# Minibinder design review: a hemerythrin family protein

The target was a hemerythrin family protein from a Rhodocyclaceae bacterium.

Target sequence: MLINEWTPSLEIGVGEMDQDHRVLFDLLQRIQHADEQGDFEEAKRVLEELHGYTEWHFAREEALMRIHRYEFAAEHRDEHRRLSEQVAHMQDELAHDHLMPHDIATFMQRWLVNHIAGADRHAGEAIARSRSARERGTVNEAGRSD

Starting binder, the first template: MAENLTKKQRVLAGIAIQMIRRKFGLSDEEVDRLIDRAGVDGNLDWSEVPSHNPELEKALDYVKKALEEIR

The two are predicted to dock like this:
């Protein structure tokens, strides 16, 4: 069975986002493990935890993008919204026994890898530049009047 | 303007503001006003917020009250 672990190649250089991404991957692996054990109820419980953490992560990411005045924040939020809508639809299908928890986990894992490599990397680079600019401004002020 | 919120509570408020935005559709201007009132900025440590705690609930109550005032 193919299990995709978090790897350092997924790091985008913003610690808060990298930490969240590792948690999301751990949750996805726990769903896959429960599915491999035939433990449907555990898979559903972990899926609910994954959904909640995903919404939390999106809110943290969107907060960082707003505070750092990221140019493409609206487009990035729209990408998050589309995922949230699709997951809500799939959870409704799950509640009516039209799909399994691992179907949702597989979809979310694929989405997450692509999102990190594209939109998150772009946002992460912008946030890192913004933080560096603030640090240079602080150093300049401290050095001016000492 | 960050009236008695700790740094951790300010991070929680920043996240709560976006959670409200995602549900209720806040404008950029409304988000900016809430961020300012809560003292949320880019110098806070965004990595130390636990997923569940009483500080989140205090931050959400603050945001709810502040939203009523700016609308």
């Amino acid at each position: 069975m193919l299990i995709n672990e978090w790897t350092p190649s997924l790091e985008i250089g913003v610690g808060e986002m990298d930490q969240d991404h590792r948690v999301l991957f751990d949750l996805l692996q726990r769903i896959q493990h429960a599915d491999e054990q035939g433990d449907f109820e555990e898979a559903k419980r972990v899926l609910e935890e994954l959904h909640g953490y995903t919404e939390w992560h999106f809110a943290r990411e969107e907060a960082l993008m707003r505070i750092h005045r990221y140019e493409f924040a609206a487009e990035h939020r729209d990408e998050h919204r589309r995922l949230s809508e699709q997951v809500a639809h799939m959870q409704d299908e799950l509640a009516h026994d039209h799909l399994m928890p691992h179907d949702i986990a597989t979809f979310m894992q694929r989405w997450l890898v692509n999102h990190i490599a594209g939109a998150d990397r772009h946002a992460g680079e912008a946030i890192a530049r913004s933080r560096s600019a603030r640090e240079r401004g602080t150093v300049n002020e401290a050095g001016r009047s000492d | 303007m960050a009236e008695n919120l700790t740094k951790k509570q300010r991070v929680l408020a920043g996240i709560a503001i976006q959670m409200i935005r995602r549900k209720f559709g806040l404008s950029d201007e409304e988000v900016d006003r809430l961020i300012d009132r809560a003292g949320v900025d880019g110098n806070l440590d965004w990595s130390e917020v636990p997923s569940h705690n009483p500080e989140l609930e205090k931050a959400l109550d603050y945001v709810k009250k502040a939203l009523e005032e700016i609308r």

All structures described here, and all gains, losses and unchanged outcomes, were computed rather than measured.

## 1. Asp41Asn

Binder loop residue Asp41, which grazed target Ile67, became asparagine. Predicted binding was about the same, and the template stayed. Asn41 was equally peripheral, suggesting that the charge mattered little.

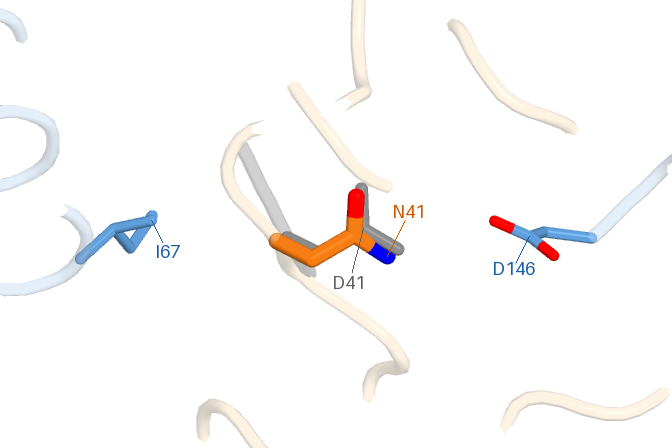
Asp41Asn with target Ile67 and Asp146, showing the old side chain in gray, the new in orange and target residues in blue. Each close-up shows one of several predicted models, with close polar atoms joined by dashes; a bond that most other predictions lack is treated as absent in the text.

## 2. Arg22Ile, Gly42Ile and Leu56Met

In binder helix 1, Arg22 formed salt bridges with target Glu55 and Glu62, lay against Phe58 and Ala59, and hydrogen-bonded to Ser84. The binder's Gly42 and Leu56 made only glancing contacts. The variant was a comparable predicted binder and was not kept. Ile22 lost the arginine's network and Met56 remained marginal, while Ile42 settled against target Ile67, His68 and Arg134, possibly offsetting the loss.

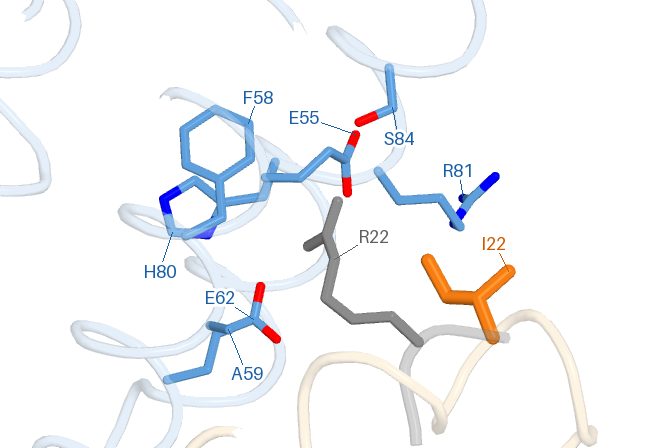
Arg22Ile with target residues including Glu55, Glu62 and Ser84.

## 3. Ile15Ala and Arg21Val

Both edits fell in binder helix 1, where Ile15 rested on target Trp56, Ala59 and Arg60, and Arg21 lay against target Arg77. Together they were predicted to impair binding greatly and were dropped. Ala15 reached only Trp56, and Val21 had no stable contact. Either loss of packing could have been responsible.

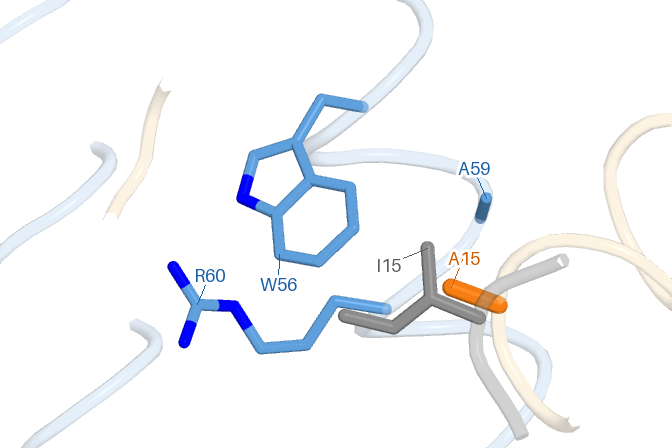
Ile15Ala with target Trp56, Ala59 and Arg60.

## 4. Ile35Phe

Ile35, in binder helix 2, only brushed target Arg66 and Ile67. Phenylalanine gave a better predicted binder, which became the template. Its ring packed against both residues and target Ala63, probably filling space that isoleucine could not reach.

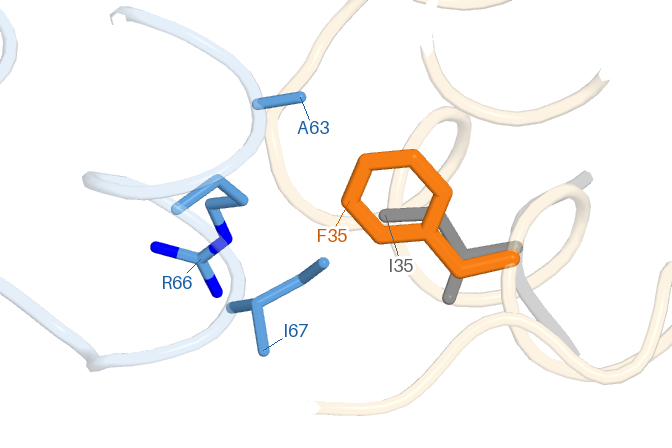
Ile35Phe with target Ala63, Arg66 and Ile67.

## 5. Arg21Lys and Leu44Val

Binder Arg21 touched target Arg77, whereas binder loop residue Leu44 had no consistent partner. This variant was a much poorer predicted binder and was discarded. Lys21 lost the Arg77 contact and sat near the positive target Arg66, while Val44 remained unengaged. Arginine's flat guanidinium group may have stacked in a way lysine could not, or valine may have disturbed the loop.

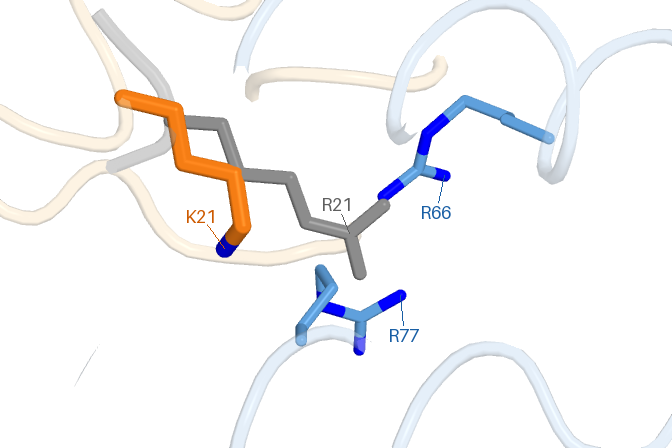
Arg21Lys with target Arg66 and Arg77.

## 6. Asp28Ala and Phe35Tyr

In binder helix 2, Asp28 formed a salt bridge with target Arg66, and Phe35 covered target Ala63, Arg66 and Ile67. Predicted binding hardly moved, leaving the template unchanged. Ala28 lost contact, and Tyr35 retained Arg66 and Ile67. The salt bridge appeared dispensable, at least alongside tyrosine.

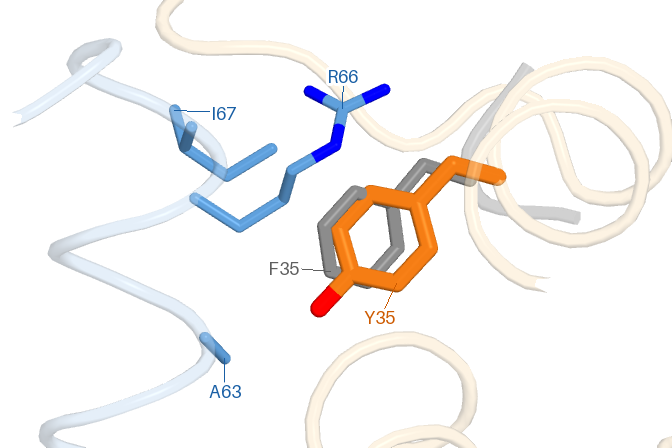
Phe35Tyr with target Ala63, Arg66 and Ile67.

## 7. Gln18Met and Arg21Lys

Gln18, in binder helix 1, touched target Ala59, Glu62 and Ala63 and hydrogen-bonded to Glu62; binder Arg21 adjoined target Arg77. The edits were predicted to impair binding and were set aside. Met18 preserved the packing without the hydrogen bond, and Lys21 found no lasting partner. Variants 3 and 5 made losing Arg21 the likelier cause, though neither isolated it.

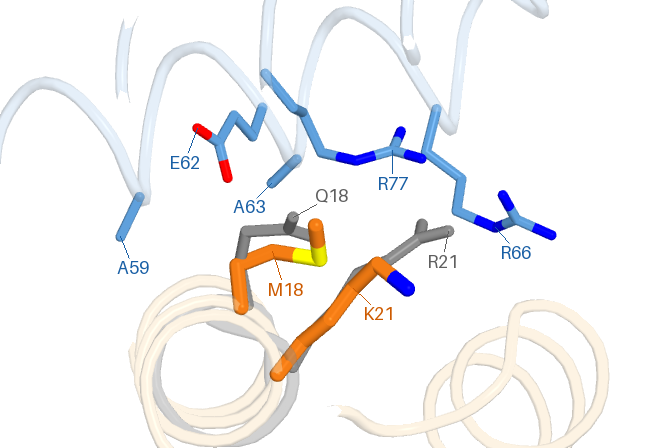
Gln18Met and Arg21Lys with target Ala59, Glu62, Ala63, Arg66 and Arg77.

## 8. Ser51Pro

Binder loop residue Ser51 lay against target Tyr53 and Trp56. Proline had a neutral predicted effect and was not adopted. It touched the same two rings, suggesting that the loop tolerated a stiffer backbone.

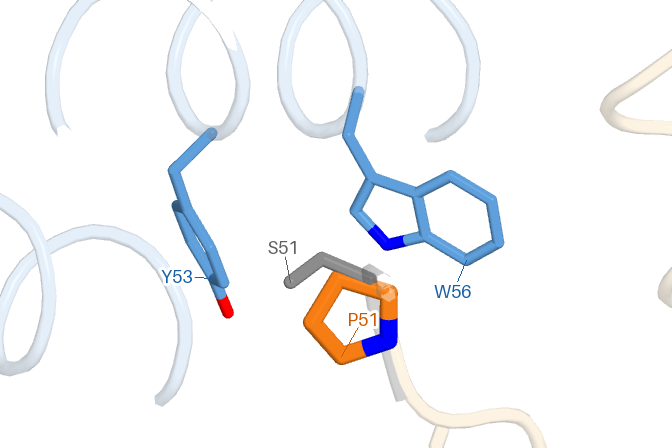
Ser51Pro with target Tyr53 and Trp56.

## 9. Gly42Pro and Trp46Phe

In the binder loop, Gly42 skimmed target Ile67, His68 and Arg134, while Trp46 contacted target Glu16, Arg60, Ala63, Leu64 and Ile67. The pair was predicted to improve binding and entered the template. Pro42 packed against Ile67 and Arg134. Phe46 gave up Ile67, kept a backbone hydrogen bond with Arg60 and added one with Glu16. A firmer loop, a better-fitting ring or both could explain the gain.

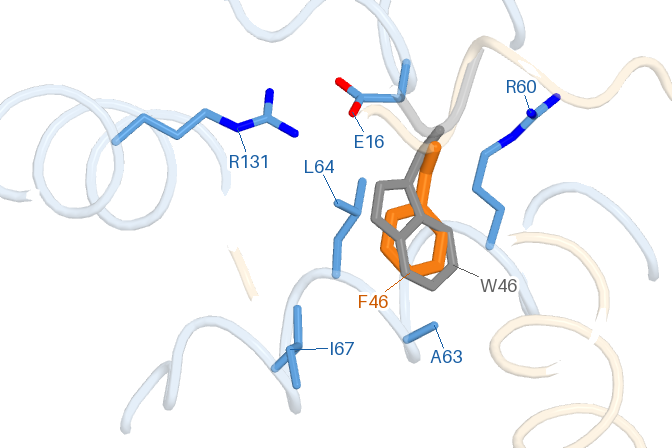
Trp46Phe with target Glu16, Arg60, Ala63, Leu64, Ile67 and Arg131.

## 10. Gln18His and Phe46Asn

Binder Gln18 sat on target Ala59, Glu62 and Ala63, and binder Phe46 on target Glu16, Arg60, Ala63 and Leu64. The result was a poorer predicted binder, so the template stood. His18 added target Arg66, while Asn46 hydrogen-bonded to Arg60 but lost the ring's packing. Uncovering that patch was the likelier cost.

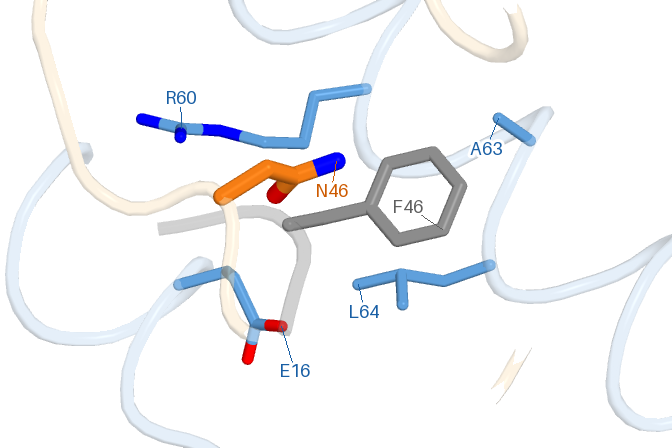
Phe46Asn with target Glu16, Arg60, Ala63 and Leu64.

## 11. Met19Phe

Met19, in binder helix 1, lightly touched target Trp56 and Ala59. Phenylalanine left predicted binding about level and was not retained. It packed against both and target Glu55, but binder Arg22 lost Ala59 and binder Ser47 lost target Glu16, perhaps cancelling the benefit.

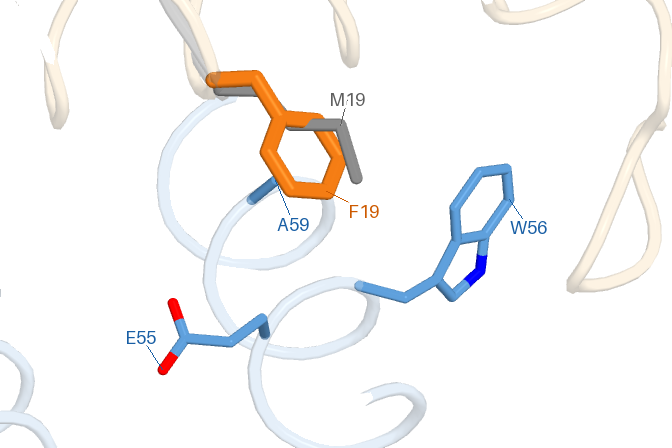
Met19Phe with target Glu55, Trp56 and Ala59.

## 12. Arg21Val, Arg22Leu and Asp41His

The two binder arginines engaged target Arg77, Glu55 and Glu62, while binder Asp41 grazed target Ile67. Replacing all three was predicted to impair binding, and the variant was dropped. Val21 lost contact, Leu22 leaned on target Arg81, and His41 stayed peripheral. The shorter hydrophobic side chains probably could not replace the arginines' reach and charge.

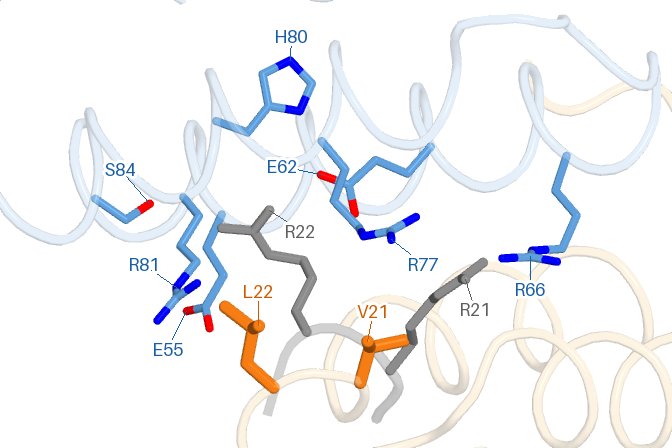
Arg22Leu and Arg21Val with target residues including Glu55, Glu62, Arg77 and Arg81.

## 13. Asp45Glu, Phe46Arg and Pro50Met

In the binder loop, Asp45 sat near the like-charged target Glu16, Phe46 covered the patch around target Leu64, and Pro50 brushed target Trp56. The variant was a poorer predicted binder and went no further. Glu45 had no stable contact, and Met50 remained marginal. Arg46 lay against target Arg131 and formed a salt bridge with target Glu135, which apparently did not compensate for leaving the original patch.

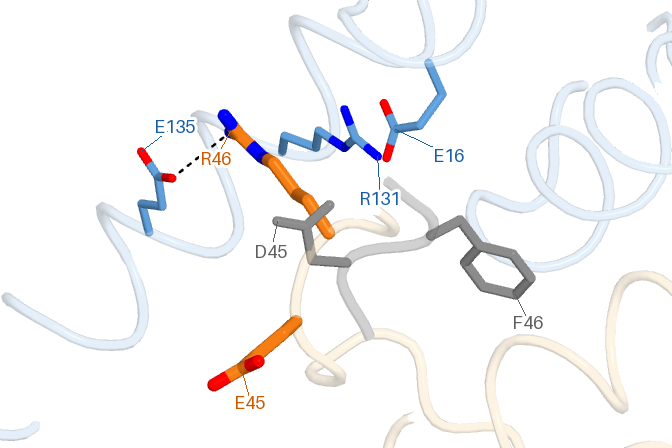
Phe46Arg and Asp45Glu with target Glu16, Arg131 and Glu135, the old binder overlaid on the new pose.

## 14. Arg22Ala and Leu44Arg

Binder Arg22 bridged target Glu55 and Glu62, and binder Leu44 just reached target Glu16 and Arg131. These edits were predicted to impair binding severely and were discarded. Neither new residue held a contact, and binder Asp28 lost its salt bridge with target Arg66. Lost charge pairing probably contributed, but variant 2 had tolerated losing Arg22, so the loop edit may also have mattered.

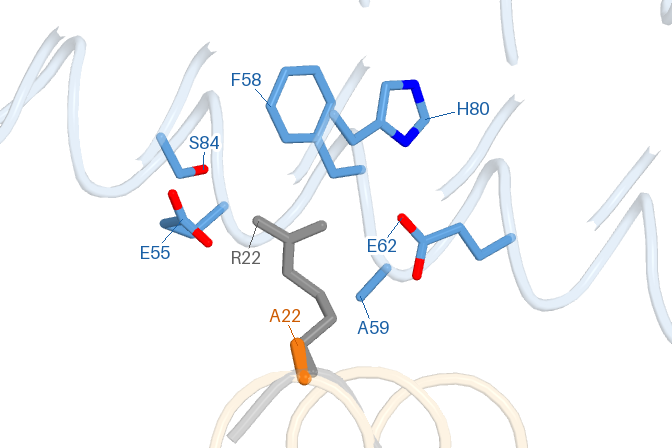
Arg22Ala with target residues including Glu55, Phe58, Glu62 and Ser84.

## 15. Gly14Tyr

Gly14, in binder helix 1, scarcely met target Ala63. Tyrosine yielded a similar predicted binder, and the template stayed. The ring reached target Ile67, while binder Asp28 switched its salt bridge from target Arg66 to Arg77, suggesting a rearrangement without net benefit.

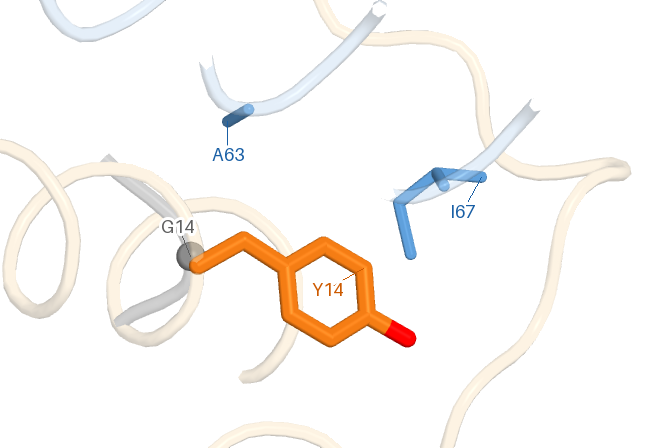
Gly14Tyr with target Ala63 and Ile67.

## 16. Ser51Pro

Binder Ser51, still against target Tyr53 and Trp56, became proline in the template carrying Pro42 and Phe46. Predicted binding was again essentially unchanged, and the edit was not kept. Proline held the same partners, apparently adding little alone.

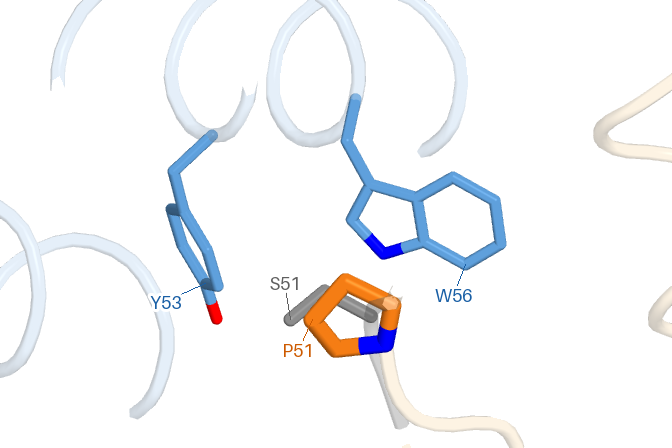
Ser51Pro beside target Tyr53 and Trp56.

## 17. Gln18Met, Pro50Asn and Ser51Pro

Binder Gln18 contacted target Ala59, Glu62 and Ala63; in the binder loop, Pro50 grazed target Trp56 and Ser51 met target Tyr53 and Trp56. The combination was a better predicted binder and became the template. Met18 extended its packing to target Arg66, while Asn50 and Pro51 kept their predecessors' contacts. The added packing or a changed loop shape may have helped, but no single edit could be credited.

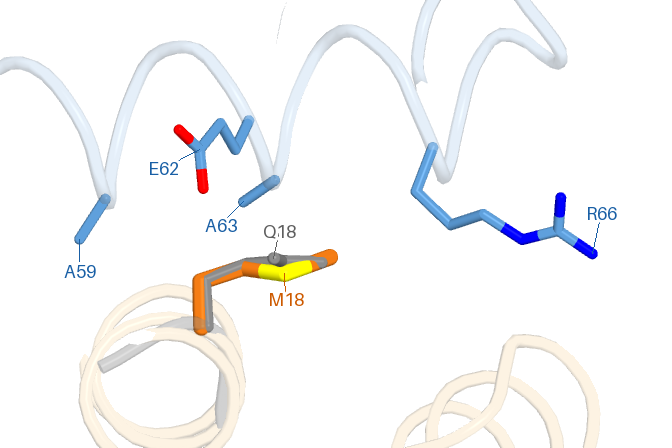
Gln18Met with target Ala59, Glu62, Ala63 and Arg66.

## Final design and target preferences

Variant 17 was the best overall and a far better predicted binder than the start. It carried Gln18Met, Ile35Phe, Gly42Pro, Trp46Phe, Pro50Asn and Ser51Pro, and its interface was modelled with confidence.

Final sequence: MAENLTKKQRVLAGIAIMMIRRKFGLSDEEVDRLFDRAGVDPNLDFSEVNPHNPELEKALDYVKKALEEIR

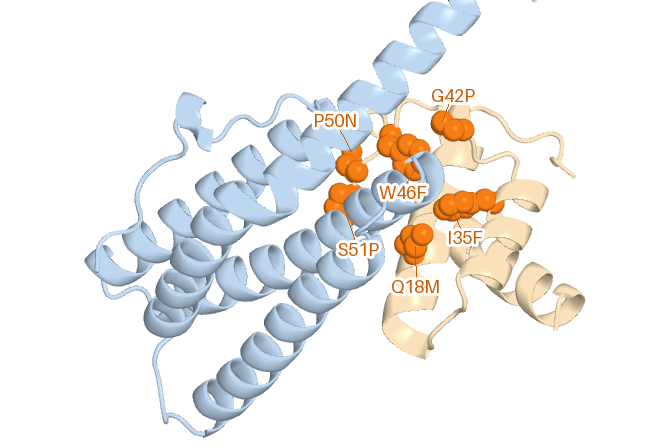
The final complex, with the target in pale blue, the binder in pale orange and side chains differing from the start as orange spheres.

The predictions favored nonpolar coverage of the target helix from Tyr53 to Ile67. On the binder, that meant an aromatic ring at 35, the only isolated gain, along with Ile15, Met18, Pro42 and Phe46. Around this core, they favored binder Arg21 against target Arg77 and binder Arg22 between target Glu55 and Glu62. Binder Asp28 and Asp32 complemented target Arg66 and Arg69, although Asp28 seemed replaceable, and extra bulk at binder positions 14 and 19 brought no predicted benefit.

On evidence from combined edits, the predictions argued against shrinking binder Ile15, replacing Arg21 or Leu44, putting a polar or charged side chain at 46, or removing Arg22 without compensating contacts.